The surface this binder covers is mostly exposed strand edged by loops, with greasy aromatic patches set among charged side chains. It belongs to an iron chaperone from Bacillota, and the binder is a nanobody. Every structure and every binding effect described here comes from computation; nothing was measured at the bench.

Target, the iron chaperone: METLEEFLVKMDNPDHRSRTREVLEWTEAAFPELEARIAWNQPVFTHHGTFIIGFSTSKKHLAAAPEPAGIDRFAGEITEAGYDYTKQLIRIPWGTPVDFSLLKKIIQFNIEDKADCETFWRK

Binder, starting nanobody: QVQLQESGGGLVQPGGSLRLSCAASGLRVSYVDVSWYRQAPGKERELVATTEYFTGKIQYADSVKGRFTISRDNAKNTVSLQMNSLKPEDTAVYYCNLLYRNLFVELDYWGQGTQVTVSS

Predicted starting complex, target first:
């Protein structure tokens, strides 16, 4: 699996696929400076070689993975959007609207906080 | 159960060389980020060298560039730090660190450390 389109076409549920496509295309449009790629068979966005955000899917949700720092910084807003989270993942149920304003804040925070980051992951 | 065993430390004169080794069991070194850290008495632990699994990127602290080389041997399941042109300032306990990380998990493993002493 080499591309975002290859990831999307392998999704069996067409409503989940459409939601996921919307989020991935929004990410590319809102943050054209990010480089999209596939890692661990999942969509991942990097900036100058450092990880910014990744996405995964399950039967119950679309998940966003912004590193623990990105979750900790916005934990209150994640809860207010109707999402739960783990240390690694924000879980956006398929039946709940995507809060793009929140996603924008999380991605912008990671770009800025990692501006001098020389490693793929935060240390 | 993952276990790391460092070896290769010891006492050496300035300008000498040592090769540190970190043998892993319960984990394949080919799937992890490898780092060497050091800590001198009374100082904070500092990153010395790292090689990233996913990107292949290798980085060294400025203080060791050109003198130290990090490597891994997938067949022996070991990682190494070749240290040349050693200086008294390199005196520290050296730790290997293996990090397995993806979108879902972060598993961080540390050795017990090996002492390097560069006498002056």
């Amino acid at each position: 699996m080499e591309t975002l389109e290859e990831f999307l076409v392998k999704m069996d549920n067409p409503d989940h696929r459409s939601r996921t496509r919307e989020v991935l295309e929004w990410t590319e449009a809102a943050f054209p400076e990010l480089e999209a790629r596939i890692a661990w068979n999942q969509p991942v966005f990097t900036h100058h070689g450092t990880f910014i955000i990744g996405f995964s899917t399950s039967k119950k949700h679309l998940a966003a993975a912004p590193e623990p720092a990105g979750i900790d910084r916005f934990a209150g807003e994640i809860t207010e959007a109707g999402y739960d989270y783990t240390k690694q993942l924000i879980r956006i149920p398929w039946g709940t609207p995507v809060d793009f304003s929140l996603l924008k804040k999380i991605i912008q925070f990671n770009i800025e906080d990692k501006a001098d980051c020389e490693t793929f992951w935060r240390k | 159960q993952v276990q790391l065993q460092e070896s290769g430390g010891g006492l050496v004169q300035p300008g000498g060389s040592l090769r540190l080794s970190c043998a892993a069991s319960g984990l394949r070194v080919s799937y992890v980020d490898v780092s060497w850290y050091r800590q001198a008495p009374g100082k904070e632990r500092e990153l010395v060298a790292t090689t990233e699994y996913f990107t292949g990127k290798i980085q060294y602290a400025d203080s060791v560039k050109g003198r130290f080389t990090i490597s891994r041997d997938n067949a022996k399941n070991t990682v190494s730090l070749q240290m040349n042109s050693l200086k008294p300032e390199d005196t520290a306990v050296y730790y290997c660190n293996l990090l397995y990380r993806n979108l879902f998990v972060e598993l961080d493993y540390w050795g017990q450390g090996t002492q390097v002493t560069v006498s002056s």

Residues are counted straight along each chain. On the target, the strands offer R37, A39, Q42, F51, G54, F55, S56 and A65, while the loops add W40, E67, Q88, L89 and the stretch from E118 to K123. In the starting model, the binder's CDR2 lies along the E118–F120 stretch: E52 hydrogen-bonds to the backbone of F120, Q59 holds E118, and F54 covers R37, A39, W40 and F120. CDR3 sends L103 into a pocket lined by W40, Q42, F51, G54 and A65, and beside it R101 forms a salt bridge with E67.

Is this binder improved by N102L together with V105N? In the starting design, N102 rests on the target's W40, while V105 has no lasting contact. It appears not; the predicted binding worsens greatly. The model finds no placement it trusts, so there are no new contacts to read and the cause stays open. The running best keeps N102 and V105.

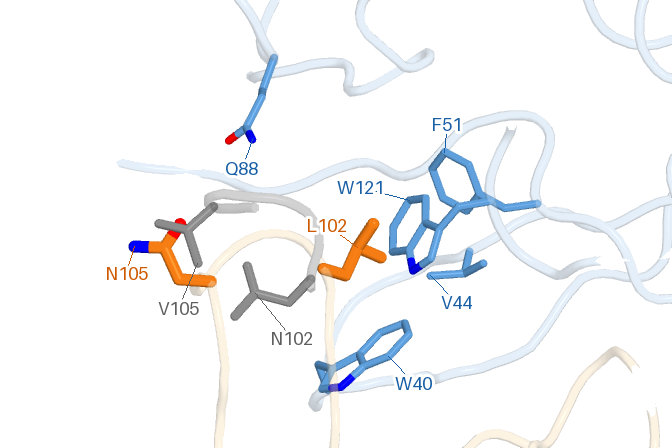
N102L and V105N in close-up, old side chains gray, new ones orange, and target residues W40, V44, F51, Q88 and W121 blue. Throughout, dashed lines are the polar contacts of just the one model drawn; some don't hold up in repeat predictions, and the text doesn't count them.

Does the pair Q59W and F104A improve complementarity at the interface with the target? Q59 hydrogen-bonds to E118, both side chain and backbone, and F104 leans on S56 and L89. Yes, predicted binding improves by a large margin. W59 keeps a hydrogen bond to the E118 side chain and still packs there; A104 keeps only L89. Elsewhere D33 gains a salt bridge with K123, E52 reaches T119, and L103 reaches F55. Tryptophan's broad ring probably suits this edge, though the two edits are not separated here. Both enter the running best.

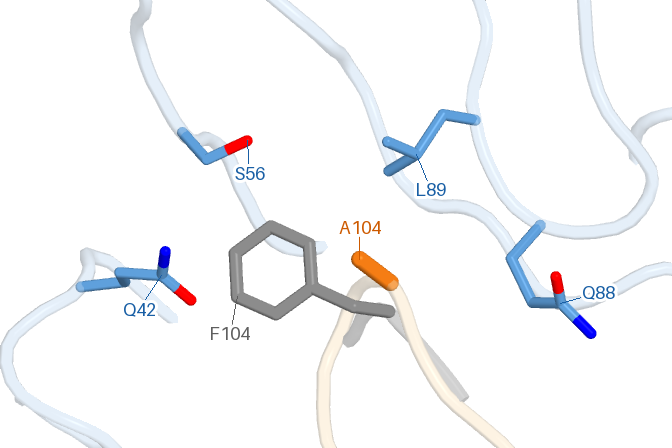
F104A in close-up, with target residues Q42, S56, Q88 and L89.

Do T55M and A104D make this binder stickier to the target? T55 packs on F120, and A104 on L89. No, less sticky, by the model's estimate. M55 touches F120 and adds R37, while D104 stays against L89, so the contacts alone do not show a loss. A plausible cost is the aspartate's charge, set against a nonpolar leucine. The running best retains T55 and A104.

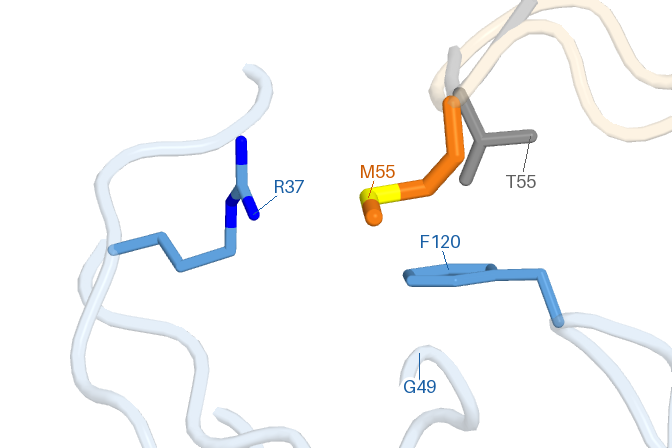
T55M in close-up, with target residues R37, G49 and F120.

Tell me whether R101G plus A104F affects how the binder binds the target. R101 pairs with E67 and packs on W121; A104 sits on L89. It seems to: binding is predicted to weaken severely, and no reliable pose emerges. Glycine has no side chain to reach either E67 or W121, which may be the trouble, but the phenylalanine changed in the same step. Neither edit is carried forward.

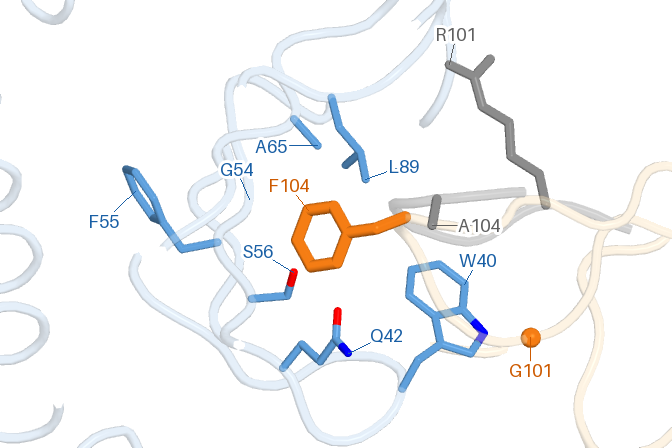
A104F and R101G in close-up, with target residues W40, Q42, G54, F55, S56, A65 and L89.

Is this binder improved by E52L and R101M? E52 packs on T119 and F120 and hydrogen-bonds to the backbone of F120, while R101 holds E67 and W121. It appears not; binding is expected to be far worse. Again the model commits to no arrangement. Leucine cannot make E52's hydrogen bond, and methionine cannot make R101's salt bridge, so either loss could contribute. E52 and R101 stay in the running best.

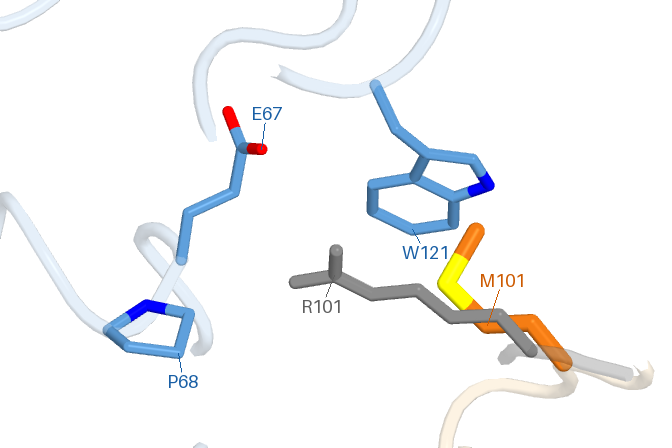
R101M, the variant laid onto the earlier design's pose, with target residues E67, P68 and W121.

Does changing Y53L and E106R improve complementarity at the interface with the target? Y53 only grazes W40, and E106 makes light contact with K87 and Q88. Yes, the computed binding improves. L53 has no lasting contact, while R106 brushes Q88 and R122. The salt bridge between D33 and K123 disappears, so the contacts do not obviously account for the gain. One possibility is that a surface residue this lightly engaged tolerates arginine well. Both edits join the running best.

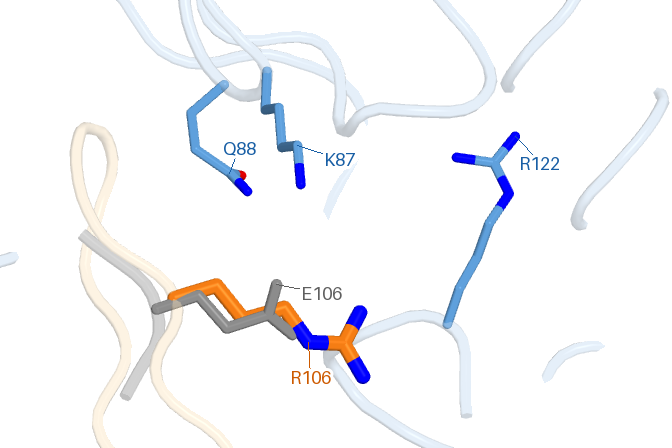
E106R in close-up, with target residues K87, Q88 and R122.

Do L103A and R106Q make this binder stickier to the target? L103 fills the pocket of W40, Q42, F51, G54 and A65; R106 lightly touches Q88 and R122. No, much less sticky in the prediction. A103 reaches only F51, Q106 grazes P68 and Q88, and R101 loses its hydrogen bond to Q88. Alanine is probably too small to fill a pocket that leucine fills, although the glutamine may add to the damage. The running best is unchanged.

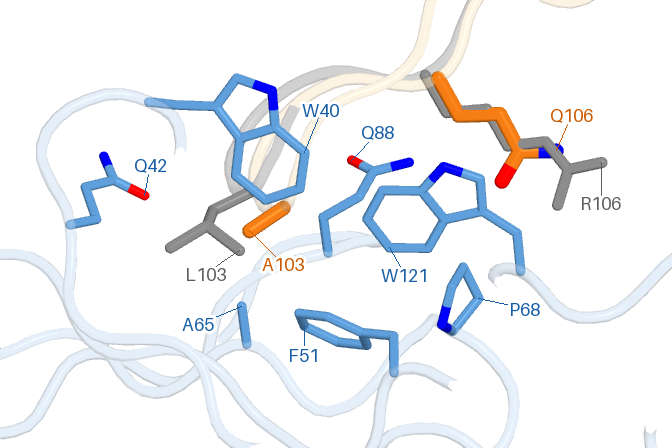
L103A and R106Q in close-up, with target residues W40, Q42, F51, A65, P68, Q88 and W121.

Tell me whether N102K with L103M affects how the binder binds the target. N102 packs on W40, and L103 occupies its pocket. It seems to: modelled binding weakens drastically, without a dependable pose. Lysine brings bulk and charge to a place where a small, neutral side chain had sat against tryptophan, a possible reason, but methionine arrived with it. N102 and L103 remain.

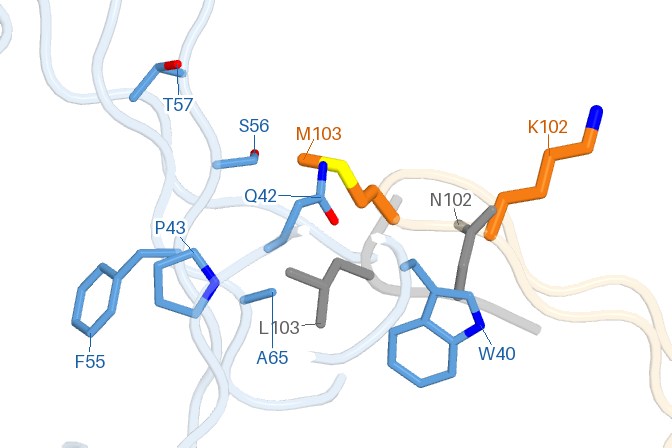
L103M and N102K, the variant laid onto the earlier design's pose, with target residues W40, Q42, P43, F55, S56, T57 and A65.

Is this binder improved by R101Y and N102L? R101 has its salt bridge with E67, a hydrogen bond to Q88 and packing on W121; N102 has W40. It appears not; predicted binding falls far below the running best. The whole pose shifts. Y101 packs on W40, Q42, F51 and W121, L102 holds nothing steadily, and L103 loses W40 and Q42. The bulky tyrosine seems to take space that L103 had been using. The edits are dropped.

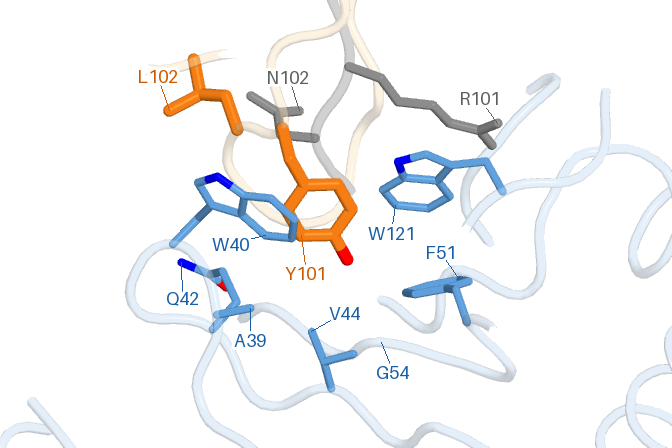
R101Y and N102L in close-up, with target residues A39, W40, Q42, V44, F51, G54 and W121.

Does F54R, made along with L103M, improve complementarity at the interface with the target? F54 covers R37, A39 and F120, and L103 fills the same pocket as before. No, binding is predicted to be much worse. M103 keeps every pocket contact and adds F55, so its contacts give no sign of harm. R54 touches A39, W40 and F120 but no longer R37, perhaps because like charges repel. The step does not isolate either edit, and the running best keeps both old residues.

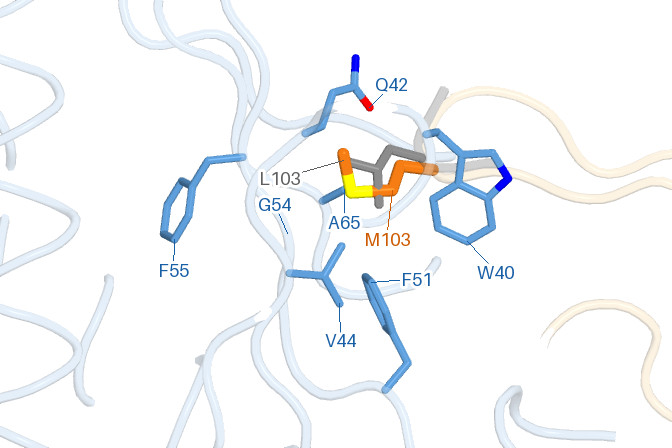
L103M in close-up, with target residues W40, Q42, V44, F51, G54, F55 and A65.

Do E52W and F54W make this binder stickier to the target? E52 packs on F120 and hydrogen-bonds to its backbone; F54 lies on R37, A39 and F120. No, far less sticky, the model suggests. W52 packs on E118, T119 and F120 but loses the hydrogen bond. W54 adds T46 and a hydrogen bond to the backbone of I38. Meanwhile L47 leaves K123, T55 leaves F120, and K57 lets go of E118. Two large rings probably crowd their neighbors. E52 and F54 are kept.

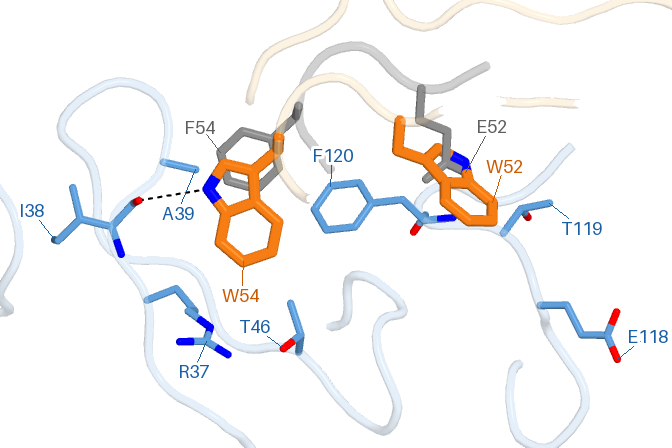
F54W and E52W in close-up, with target residues R37, I38, A39, T46, E118, T119 and F120.

Tell me whether S35G and F54D affect how the binder binds the target. S35 just touches K123, and F54 lies on R37, A39 and F120. It seems to: binding weakens greatly in the prediction. D54 gains a salt bridge with R37, and R106 a hydrogen bond to the backbone of R122, yet T55 loses F120 and G35 touches nothing steadily. The new charge pair likely does not repay the lost nonpolar packing. Neither edit survives.

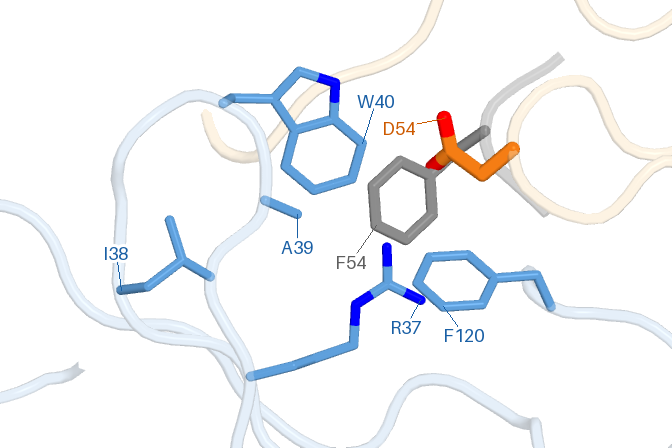
F54D in close-up, with target residues R37, I38, A39, W40 and F120.

Is this binder improved by F54V and L107V? F54 still spans R37, A39 and F120, and L107 has no steady contact. It appears so; predicted binding is better. V54 packs on W40 and F120, and its backbone hydrogen-bonds to R37, though K57 loses its hydrogen bond to E118. A smaller nonpolar side chain may simply fit this patch better. V107 still touches nothing steadily, but its share cannot be ruled out. Both valines enter the running best.

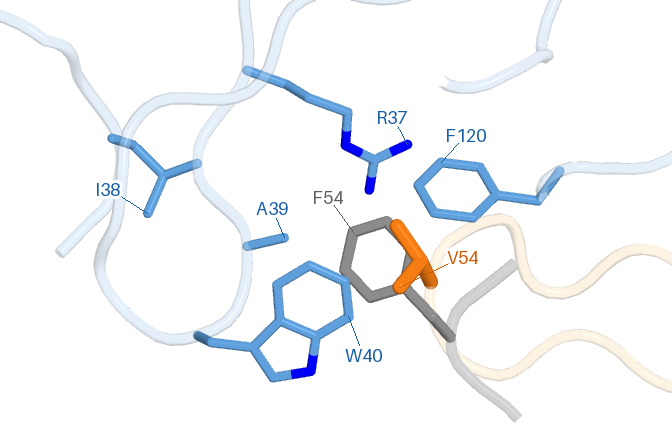
F54V in close-up, with target residues R37, I38, A39, W40 and F120.

Does V54D, paired with L103N, improve complementarity at the interface with the target? V54 packs on W40 and F120, and L103 on W40, Q42, F51, G54, F55 and A65. No, binding is expected to be far worse, and the model trusts no pose. Both edits put a polar side chain where a nonpolar one had packed against the target, which plausibly costs more than it gives. V54 and L103 are retained.

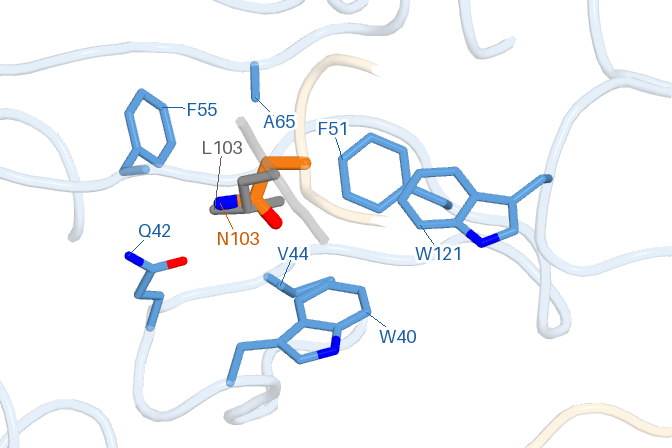
L103N, the variant laid onto the earlier design's pose, with target residues W40, Q42, V44, F51, F55, A65 and W121.

Do R101Q and V105D make this binder stickier to the target? R101 holds E67, Q88 and W121, while V105 lightly meets Q88. No, about equally sticky by prediction. Q101 keeps W121 but loses E67 and its own hydrogen bond to Q88. In return, the backbones of N102, L103 and D105 all hydrogen-bond to Q88, and D33 regains K123. These gains may offset the lost salt bridge. With no clear advantage, the running best stands.

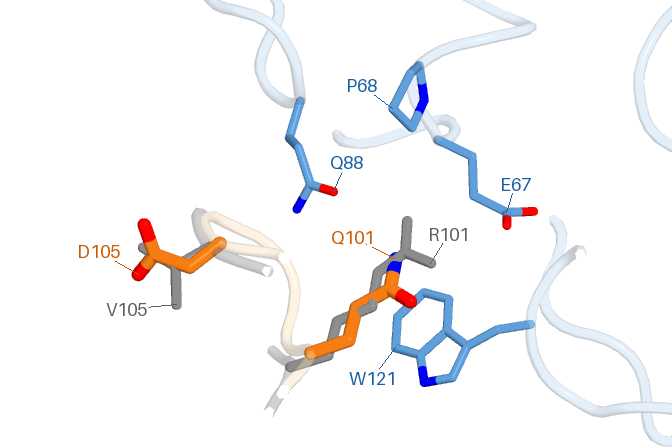
R101Q and V105D in close-up, with target residues E67, P68, Q88 and W121.

Tell me whether E52F and T55E affect how the binder binds the target. E52 packs on T119 and F120 and hydrogen-bonds to the backbone of F120; T55 packs on F120. It seems to: predicted binding weakens sharply. F52 keeps the packing but not the hydrogen bond. E55 turns to a salt bridge with R37, V54 loses its backbone bond to that same residue, and D33 gains a hydrogen bond to W121. Losing the polar hold on F120 is a likely cost, though the edits came together. E52 and T55 stay.

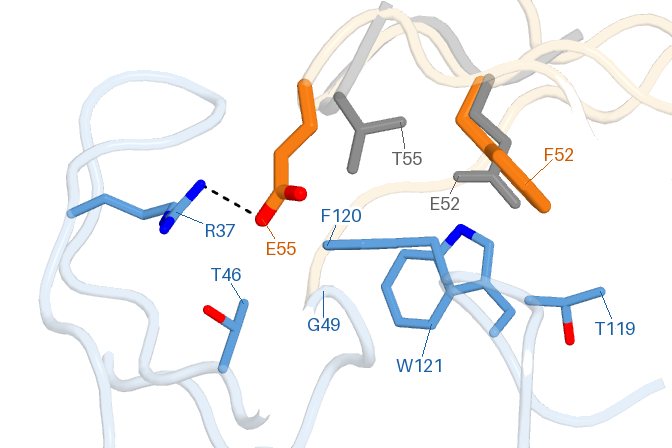
E52F and T55E in close-up, with target residues R37, T46, G49, T119, F120 and W121.

Is this binder improved by W59Q and R106S? W59 hydrogen-bonds to E118 and packs on E118 and T119; R106 skims Q88 and R122. It appears not; binding worsens in the prediction. Q59 hydrogen-bonds to the backbone of E118 but no longer packs there, and S106 touches only Q88. K57 regains E118, while L47 loses K123 and R101 loses Q88. The missing aromatic surface is a likely factor, with serine's part unresolved. W59 and R106 remain.

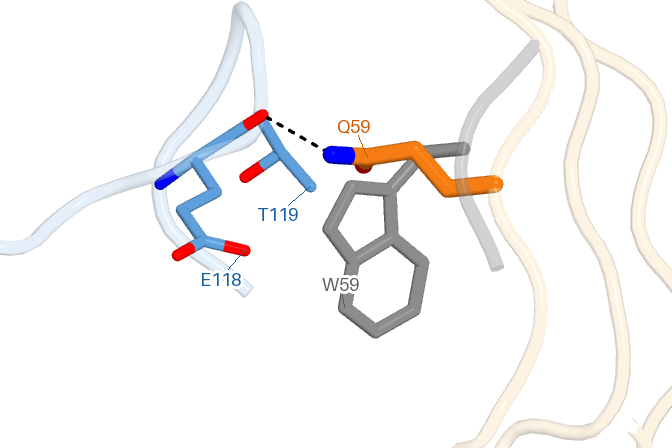
W59Q in close-up, with target residues E118 and T119.

Does L103F with A104E improve complementarity at the interface with the target? L103 fills its pocket, and A104 lightly touches Q88 and L89. No, predicted binding is much worse. Yet F103 keeps all the old contacts and adds V44, S56 and W121, E104 hydrogen-bonds to S56, and K57 regains E118. Only R101's bond to Q88 is lost. The contacts do not explain so large a drop; a strained fit of the bigger ring is one guess. The running best keeps L103 and A104.

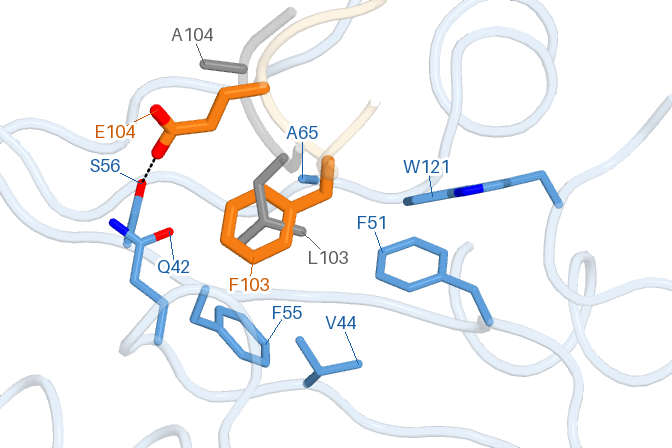
L103F and A104E in close-up, with target residues Q42, V44, F51, F55, S56, A65 and W121.

The overall best is therefore the design that took in F54V and L107V. It differs from the start by Q59W, F104A, Y53L, E106R, F54V and L107V, and it is predicted to bind far better.

Binder, final nanobody: QVQLQESGGGLVQPGGSLRLSCAASGLRVSYVDVSWYRQAPGKERELVATTELVTGKIWYADSVKGRFTISRDNAKNTVSLQMNSLKPEDTAVYYCNLLYRNLAVRVDYWGQGTQVTVSS

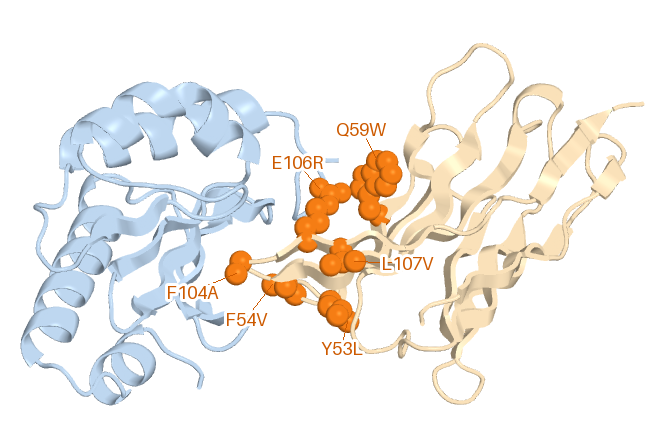
The whole final complex, target pale blue and binder pale orange, with the side chains that differ from the start as orange spheres.

What does this target want from a binder? The predictions favor a leucine at position 103, in the pocket formed by W40, Q42, F51, G54, F55 and A65. Alanine, asparagine, methionine and phenylalanine all accompany large losses, even when contacts are kept or gained, so touching more of the pocket is not enough.

Along the E118–F120 stretch, they favor a glutamate at 52 that can hydrogen-bond to the backbone of F120; leucine, tryptophan and phenylalanine all fare far worse. Tryptophan at 59 looks better than glutamine, both when it arrives and when it is removed, though never alone. Position 54 seems to want a modest nonpolar side chain: valine does well, whereas arginine, aspartate and tryptophan do not. At 55, threonine outlasts methionine and glutamate.

Near E67 and W121, arginine at 101 is a sound choice but perhaps not essential, since glutamine scores about even alongside V105D, while glycine, methionine and tyrosine come with large losses. Asparagine at 102 is best left beside W40. At 104, small alanine is preferred to the acidic residues tried.

What to avoid, then, is placing charge or excess bulk on the nonpolar patches, or trusting a new salt bridge to pay for lost packing: both acidic edits that paired with R37 came with much weaker predicted binding. Because every step changed two residues, each of these lessons is a lean, not a proof.